The starting design is an antibody Fv set against the helices and loops of a DUF718 domain protein from Hypocreales.

Starting design: VH: QVQLQESGPGLVKPSETLSLTCTVSGFSISDYLWHWVRQAPGKGLEWLGVIYSPDSTYYNTPFTSRLTISVDTSKNQFSLKLSSVTAADTAVYYCARQYFTYFDHWGQGTLVTVSS VL: EIVLTQSPDFQSVTPKEKVTITCRASQSVDGYLHWYQQKPDQSPKLLIKHASTLLSGIPSRFSGSGSGTDFTLTINSLEAEDAATYYCQQGQTLPFTFGQGTKLEIK

Target: MWQPTSPTSEEPAPTAPHGHARTLSMKQKNPGRWFGQVIRLKKDRVDEYKACHAKVWPEVLKQIKDCGIEDYSIFYDDSLGLLFATFRYIGYDYAGDMEKMAGNPKVREWWKMTDSMQESLVEGAVSSEAGTPSWWKPMEQVFFQP

A model of the two together, with the target as the first chain:
């Protein structure tokens, strides 16, 4: 499915001494951080990849949501043999949330299957389970319009 | 609960092969990623390589021609072989378990001296 | 390869004083920077993961901060048992690398 990426910037948390109402307002104004990723899909596994993503395991979907991942889309270009993913992270501890993802046995089982269909573009990457280097290659966001 | 223990000869002659084994207890070796790290006397930690299946390894660049890491799942062990050793390979050798991106368990370490 | 440079290499410290150790990475490691304590003749022990997350059982006088390339380990009110060598480690990319270490001694 996907692997945490290493974002090039970090959205700062507010440090001003504010009450609960202020904290809630800042959360509602926190749009999250956008991630873009790319990986190669093995040519002979394309139909299998599409089939498993037509019905992703409920345990995997729940963990994605619990880790603050929203607006998750995966796109495929057949001529390039590449998968492109985007998602928005709305949590507050990215490394901790990605560790929770990697600690889920069902997610690890899912990743073993999907990793077998993919070829990483990141030097030294060995698997999604390893955490780093990133199995999916992170991409720089060059434009955003809310 | 999780214990890693290095074993092997403490003295190796120059040009020969250094061979160590790490015995894992408390977890199945198939469930995690396993590393070798060494530390020359009075020096810092040096990462050597990782294994997570019999066919999947990655070695630090200076060691790619001399280092072999292997696993024996039936014995719950993984091993290190470093060929053509010199005095520069004298170090305490640690095995370690990777969890996510860090090492959460380490063996006690074993000193290997390369000397005539 | 990502080179981690710690500062200082060595520091002799009076008990109860604050100690600050820095780790600078040659390129971004994002938040995948971890701190270990190693006492003489012992293996390293993980203190802090992900720059700032304290491991269970580690005294609250230890804290970490930073992101990207610049990281700090802080020991507030140093105790005698904290005499050790401290290493940062990056888990962003292979090969994993360690800083050269910072040795703390108690006066």
């Amino acid at each position: 499915m996907w692997q945490p990426t290493s974002p090039t910037s970090e959205e700062p948390a507010p440090t001003a001494p504010h009450g609960h109402a202020r904290t809630l307002s800042m959360k509602q104004k926190n749009p999250g951080r956008w991630f873009g990723q790319v990986i190669r899909l093995k040519k002979d596994r394309v139909d299998e990849y599409k089939a498993c993503h037509a019905k992703v395991w409920p345990e995997v979907l729940k963990q994605i949501k619990d880790c603050g991942i929203e607006d998750y889309s995966i796109f495929y270009d057949d001529s390039l043999g590449l998968l492109f993913a985007t998602f928005r992270y709305i949590g507050y501890d990215y490394a901790g949330d990605m560790e929770k993802m990697a600690g889920n046995p069902k997610v690890r089982e899912w990743w073993k299957m999907t990793d077998s269909m993919q070829e990483s573009l990141v030097e030294g990457a060995v698997s999604s389970e390893a955490g780093t280097p990133s199995w999916w290659k992170p991409m720089e966001q060059v434009f955003f319009q809310p | 609960q999780v214990q890693l223990q290095e074993s092997g000869p403490g003295l190796v002659k120059p040009s020969e092969t250094l061979s160590l084994t790490c015995t894992v207890s408390g977890f199945s070796i198939s469930d995690y990623l396993w590393h070798w790290v060494r530390q020359a006397p009075g020096k810092g930690l040096e990462w050597l390589g990782v294994i997570y299946s019999p066919d999947s390894t990655y070695y630090n660049t200076p060691f790619t021609s001399r280092l072999t890491i292997s696993v024996d799942t039936s014995k719950n062990q993984f091993s290190l072989k470093l060929s053509s050793v010199t005095a520069a390979d004298t170090a305490v050798y640690y095995c370690a378990r990777q969890y996510f991106t860090y090492f959460d368990h380490w063996g006690q370490g074993t000193l290997v001296t390369v000397s005539s | 390869e990502i080179v981690l440079t710690q500062s200082p290499d060595f520091q002799s410290v009076t008990p109860k004083e604050k100690v600050t150790i820095t780790c600078r990475a040659s390129q971004s490691v994002d938040g995948y920077l971890h701190w270990y304590q190693q006492k003489p003749d012992q293996s390293p022990k993980l203190l802090i993961k992900h720059a700032s997350t304290l491991l269970s059982g580690i005294p609250s006088r230890f804290s970490g901060s930073g992101s990207g390339t610049d990281f700090t380990l802080t020991i507030n009110s140093l105790e005698a048992e904290d005499a050790a060598t401290y290493y940062c480690q990056q888990g962003q990319t292979l090969p994993f690398t360690f800083g050269q270490g910072t040795k703390l001694e108690i006066k």

All structures and outcomes here are computed predictions, with no experiment behind them. Residues prefixed H: and L: belong to the heavy and light chains, numbered sequentially along each, and unprefixed residues belong to the target.

CDR-H3 lies across a target helix bearing M98, E99 and A102, and reaches A130, G131 and T132. The light chain meets the same helix at A95 and E99 and also touches T132 and P133, while CDR-H2 rests on loop residues G124 and V126. Each trial is compared with the parent sequence, the best design up to that point.

## Trial 1: H:F100V

H:F100, in CDR-H3, nestles against M98, E99, A102 and G131. Changing it to valine is predicted to diminish binding sharply, and the edit is dropped. No reliable bound arrangement emerges, but valine is probably too short to span the helix and loop as the ring does.

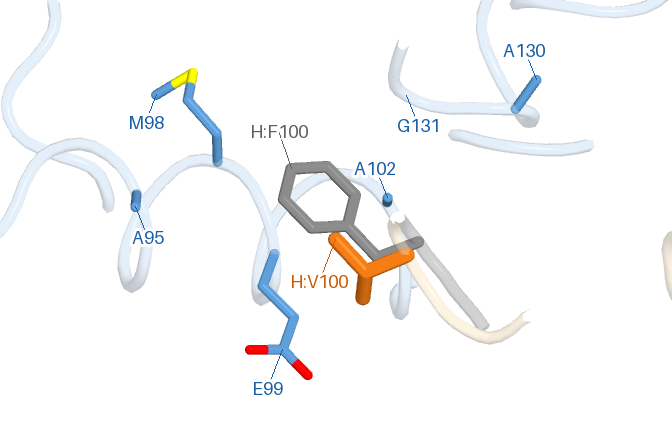
H:F100V is overlaid on the parent's pose near M98, E99, A102 and G131, with the old side chain gray, the new one orange and target residues blue. In every panel, a dashed line is a polar contact in that particular model; the text goes by what most predictions agree on, which may be fewer bonds.

## Trial 2: L:H50F

This edit puts phenylalanine in place of a CDR-L2 histidine that leans on A95 and E99. The modelled interaction is essentially unchanged, so histidine stays. The new ring keeps both contacts, and L:Q92 gains a backbone hydrogen bond to T132. Either flat ring seems able to cover this patch.

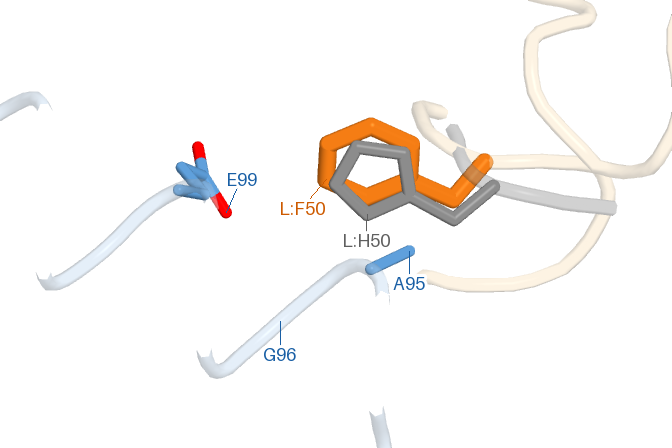
L:H50F is shown beside A95, G96 and E99.

## Trial 3: H:Y102N and L:D30H

H:Y102 in CDR-H3 lies against E99 and hydrogen-bonds to it, whereas L:D30 in CDR-L1 has no consistent partner. The calculation disfavors the pair of edits, and neither is kept. The variant cannot be placed with confidence. Losing tyrosine's hold on E99 is a plausible cause, though this trial cannot separate the two edits.

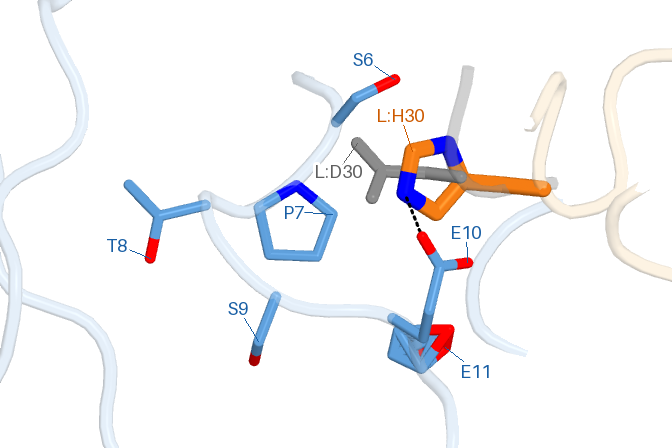
L:D30H appears with the target stretch from S6 to E11.

## Trial 4: H:D31E

H:D31 in CDR-H1 makes a backbone hydrogen bond to R108. Glutamate, which carries the same charge one carbon farther out, is predicted to boost binding and enters the parent sequence. H:E31 has no persistent contact with the target, so the contacts leave this gain unexplained.

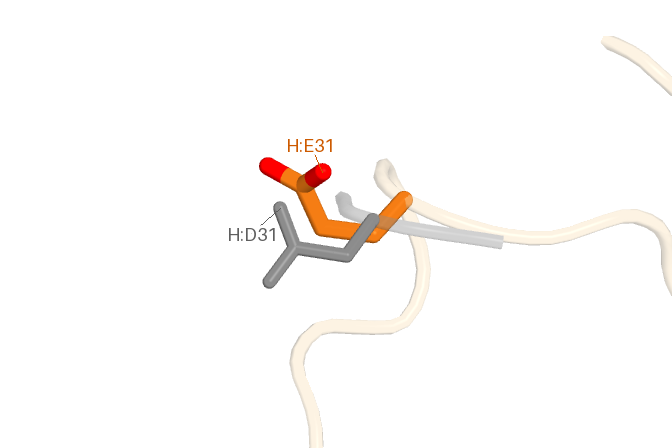
H:D31E is shown with no target residue near enough to draw.

## Trial 5: L:D30R

Arginine reverses the charge of L:D30, which now grazes T5, S6, P7 and E10. The modelled interaction gets much weaker, and aspartate is retained. There is no dependable pose to inspect. Such light contacts hardly explain the loss, but the negative charge itself may matter here.

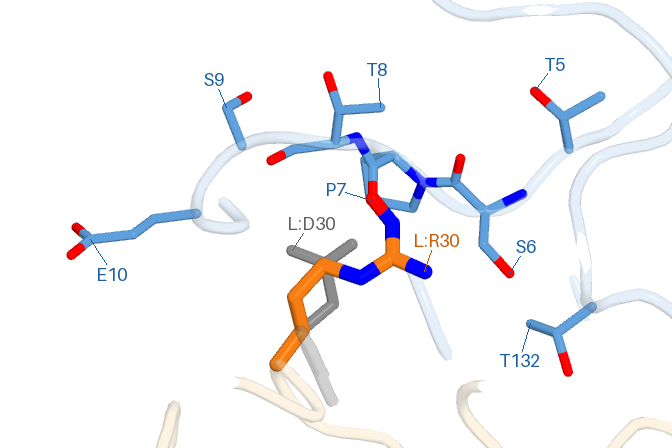
L:D30R is drawn with T5 through E10 and T132.

## Trial 6: H:Y102N

The asparagine edit now comes alone, removing the tyrosine that both rests on E99 and hydrogen-bonds to it. It is strongly disfavored by the calculation and discarded. Although the resulting geometry is uncertain, asparagine probably lacks the reach and broad surface needed to engage E99. This supports the suspicion raised in trial 3.

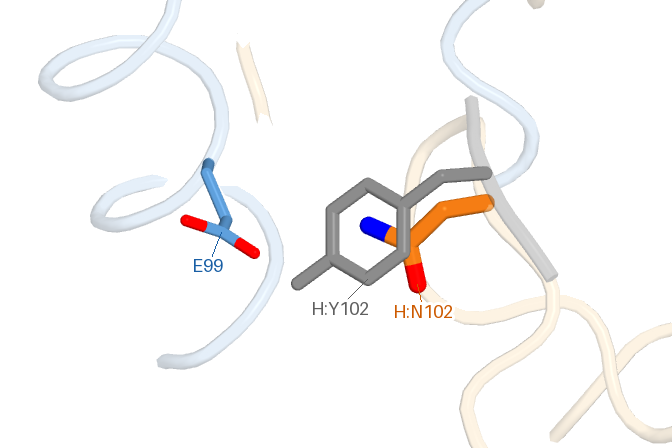
H:Y102N is shown next to E99.

## Trial 7: L:Q92L

L:Q92 in CDR-L3 bonds to T132 through its backbone. Leucine leaves predicted binding about where it was, and the parent sequence stands. The Fv shifts, with L:L92 only brushing T132 and P133, and L:F96 losing its contact with T132. The glutamine side chain appears to be dispensable.

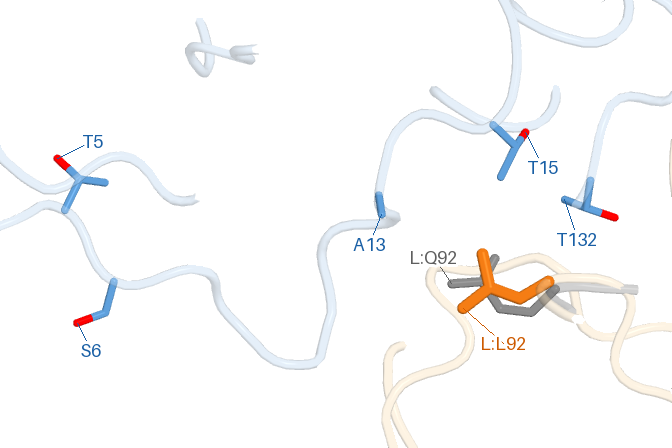
L:Q92L appears among T5, S6, A13, T15 and T132.

## Trial 8: L:Y32N

The ring of L:Y32 in CDR-L1 covers A95. With asparagine in its place, the modelled interaction gets weaker, so the edit is set aside. The new contacts are uncertain, but a small polar amide is likely a poorer partner for alanine's methyl group than an aromatic face.

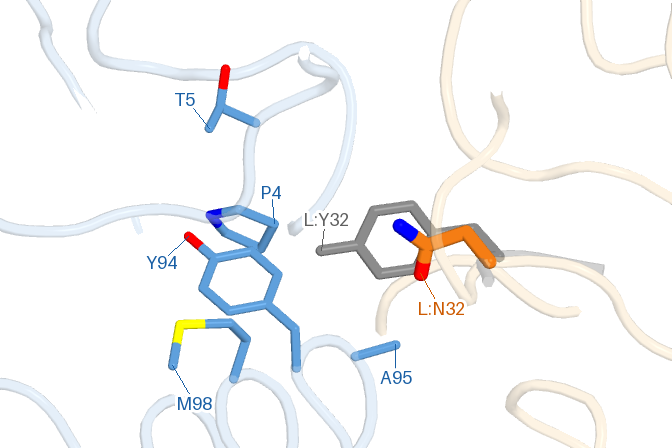
L:Y32N is shown near Y94, A95 and M98.

## Trial 9: H:F100Y

This edit adds a hydroxyl to the ring lodged among M98, E99, A102 and G131. It is predicted to diminish binding greatly, and phenylalanine remains. The model finds no convincing placement for the variant. The site may be too snug for the extra oxygen, or may bury it without a hydrogen-bond partner.

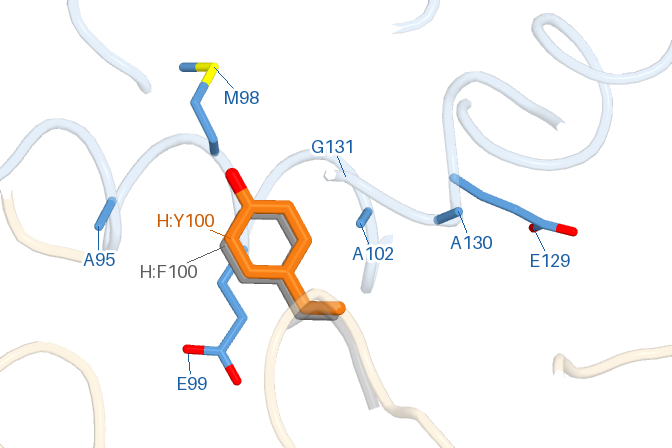
H:F100Y is drawn with M98, E99, A102 and E129 through G131.

## Trial 10: L:K49H

Framework residue L:K49 lies against E99 and forms a salt bridge with it. The calculation heavily disfavors histidine here, so lysine is kept. No trustworthy pose results. Being shorter and mostly uncharged at neutral pH, histidine presumably cannot sustain the ion pair.

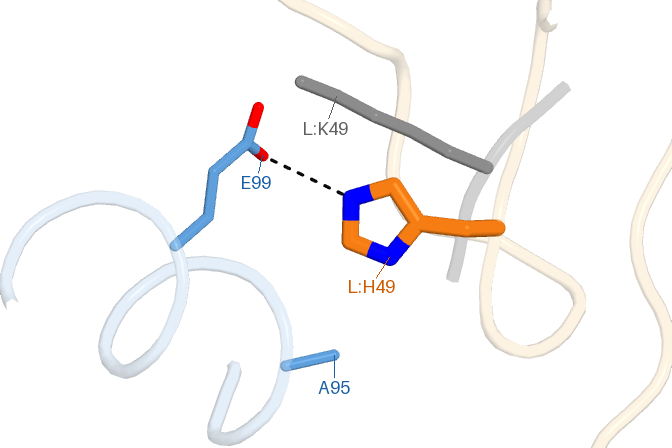
L:K49H appears beside A95 and E99.

## Trial 11: H:E31Y and L:D30V

Two acidic residues are replaced: H:E31, which has no stable target contact, and L:D30, which skims T5, S6, P7 and E10. The modelled interaction becomes far weaker, and both edits are dropped. With the pose unresolved and two changes at once, neither can be singled out. Still, every variant that replaces L:D30 has fared worse, consistent with a role for its charge.

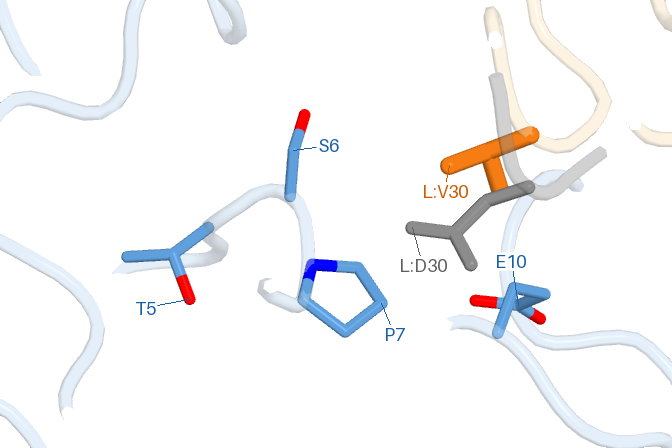
L:D30V is shown with T5, S6, P7 and E10.

## Trial 12: H:F100I

Isoleucine offers M98, E99, A102 and G131 a branched hydrocarbon in place of the ring they touch. The edit is predicted to diminish binding severely and is not carried forward. Again the bound geometry is unclear. Taken with valine and tyrosine, this suggests that the site needs a side chain that is long, flat and nonpolar at its tip.

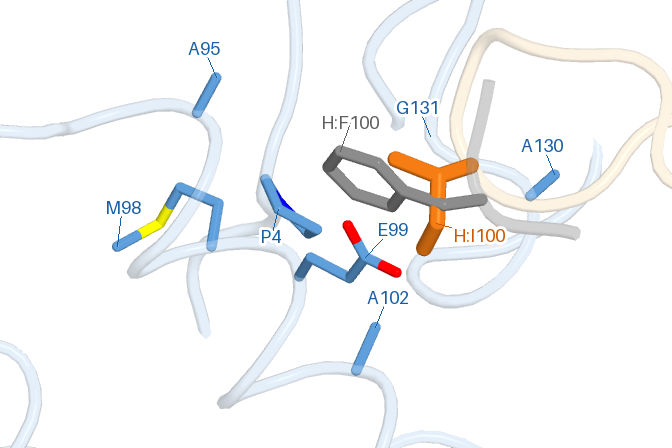
H:F100I is drawn among A95, M98, E99, A102, A130 and G131.

## Trial 13: L:Y32F

This edit removes the hydroxyl from the CDR-L1 ring that sits on A95. It is favored by the calculation and joins H:D31E in the parent sequence. L:F32 touches Y94 as well as A95, while H:Y58 picks up E123 and L:H50 picks up G96. Given the asparagine result, the ring seems to be the useful part, and it may settle closer to the helix without its hydroxyl.

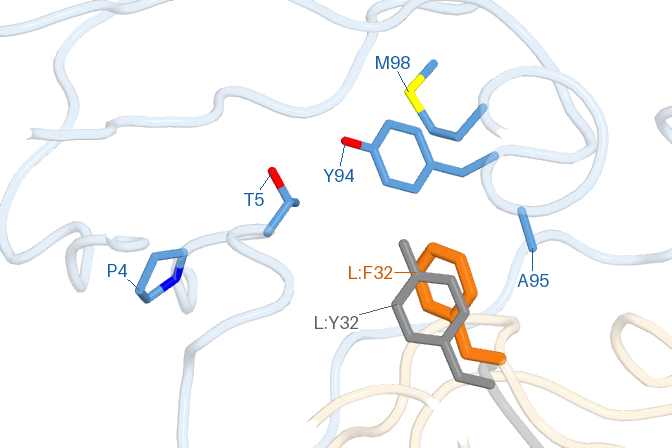
L:Y32F appears alongside Y94, A95 and M98.

## Trial 14: L:F32Y and L:F96W

One edit returns the hydroxyl to L:F32, which contacts Y94 and A95, and the other enlarges L:F96, a CDR-L3 residue resting on T132. Together they make the modelled interaction much weaker, and neither is adopted.

The Fv moves, leaving L:Y32 on A95 and T132 and L:W96 without a lasting contact. L:K49 gains packing against E99, but the contacts of H:Y58 with E123 and L:H50 with G96 disappear, as does a salt bridge that the parent makes between L:D30 and R33. Undoing trial 13 probably explains part of the loss, and tryptophan's bulk may add to it.

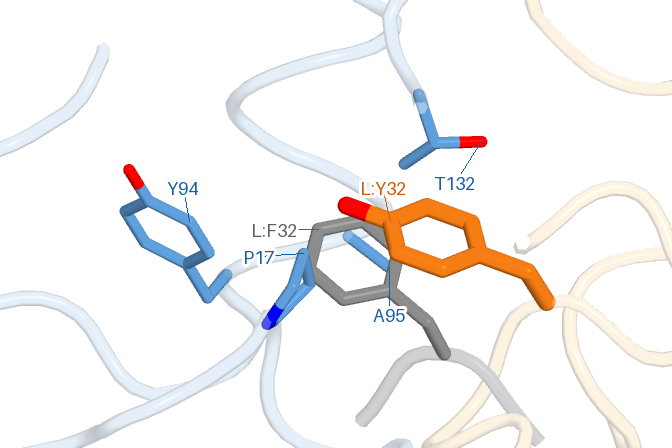
L:F32Y is shown with P17, Y94, A95 and T132.

## Trial 15: H:Y52K and L:Q92L

H:Y52 in CDR-H2 presses on V126 and P133 and hydrogen-bonds to the backbone of T132, which L:Q92 now touches only lightly. The two edits are predicted to boost binding substantially, and both are kept.

H:K52 retains only the V126 contact, and L:L92 remains at the fringe of T132. Elsewhere, H:L33 gains contact with V126, H:T101 meets G131, and L:H50 hydrogen-bonds to the backbone of G96. A slimmer, flexible lysine may let neighboring loops fit more closely. L:Q92L alone made little difference in an earlier parent, which points toward H:Y52K, but the edits could also act together.

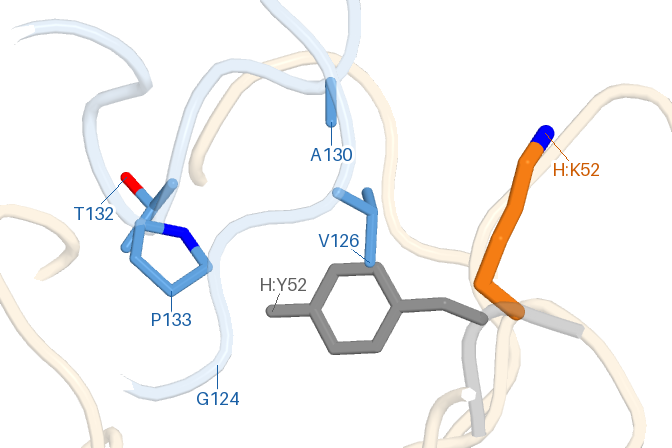
H:Y52K is drawn with G124, V126, A130, T132 and P133.

## The resulting design

The best design of the series carries H:D31E, H:Y52K, L:Y32F and L:Q92L. Its interface is modelled with confidence, and its predicted binding is far stronger than that of the starting design.

Final design: VH: QVQLQESGPGLVKPSETLSLTCTVSGFSISEYLWHWVRQAPGKGLEWLGVIKSPDSTYYNTPFTSRLTISVDTSKNQFSLKLSSVTAADTAVYYCARQYFTYFDHWGQGTLVTVSS VL: EIVLTQSPDFQSVTPKEKVTITCRASQSVDGFLHWYQQKPDQSPKLLIKHASTLLSGIPSRFSGSGSGTDFTLTINSLEAEDAATYYCQQGLTLPFTFGQGTKLEIK

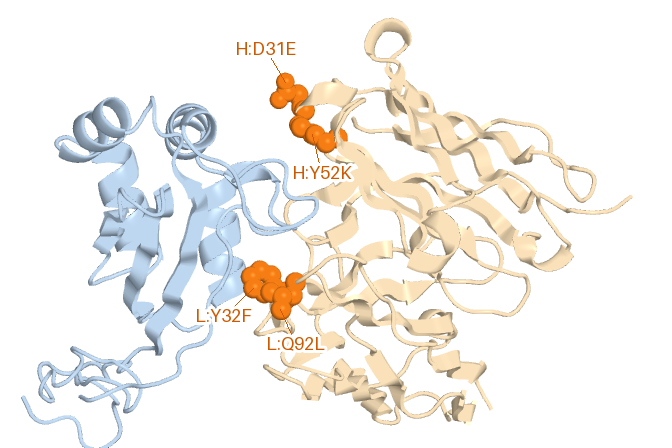
The whole final complex shows the target in pale blue, the binder in pale orange and the side chains that differ from the start as orange spheres.

## What the target wants

The predictions favor a binder that surrounds E99, with a salt bridge from lysine at L:49 and a hydrogen bond from tyrosine at H:102. They favor phenylalanine at H:100, bridging the helix and G131, and at L:32, over Y94 and A95. Histidine and phenylalanine do about equally well at L:50 in the parent tested.

Along A130 to P133, the modelled interface relies on hydrogen bonds from H:Q98 and the backbone of L:G91, with packing from H:L33, H:T101, L:L94 and L:F96. At the edges, the calculation prefers aspartate at L:30 facing R33, glutamate at H:31, and lysine at H:52 paired with leucine at L:92.

The edits to avoid, by these predictions, are those that shorten H:Y102 or L:K49, replace the acid at L:30, or put a branched or hydroxyl-bearing side chain at H:100. A small polar residue at L:32 is also disfavored, and tryptophan at L:96 is suspect, though untested alone.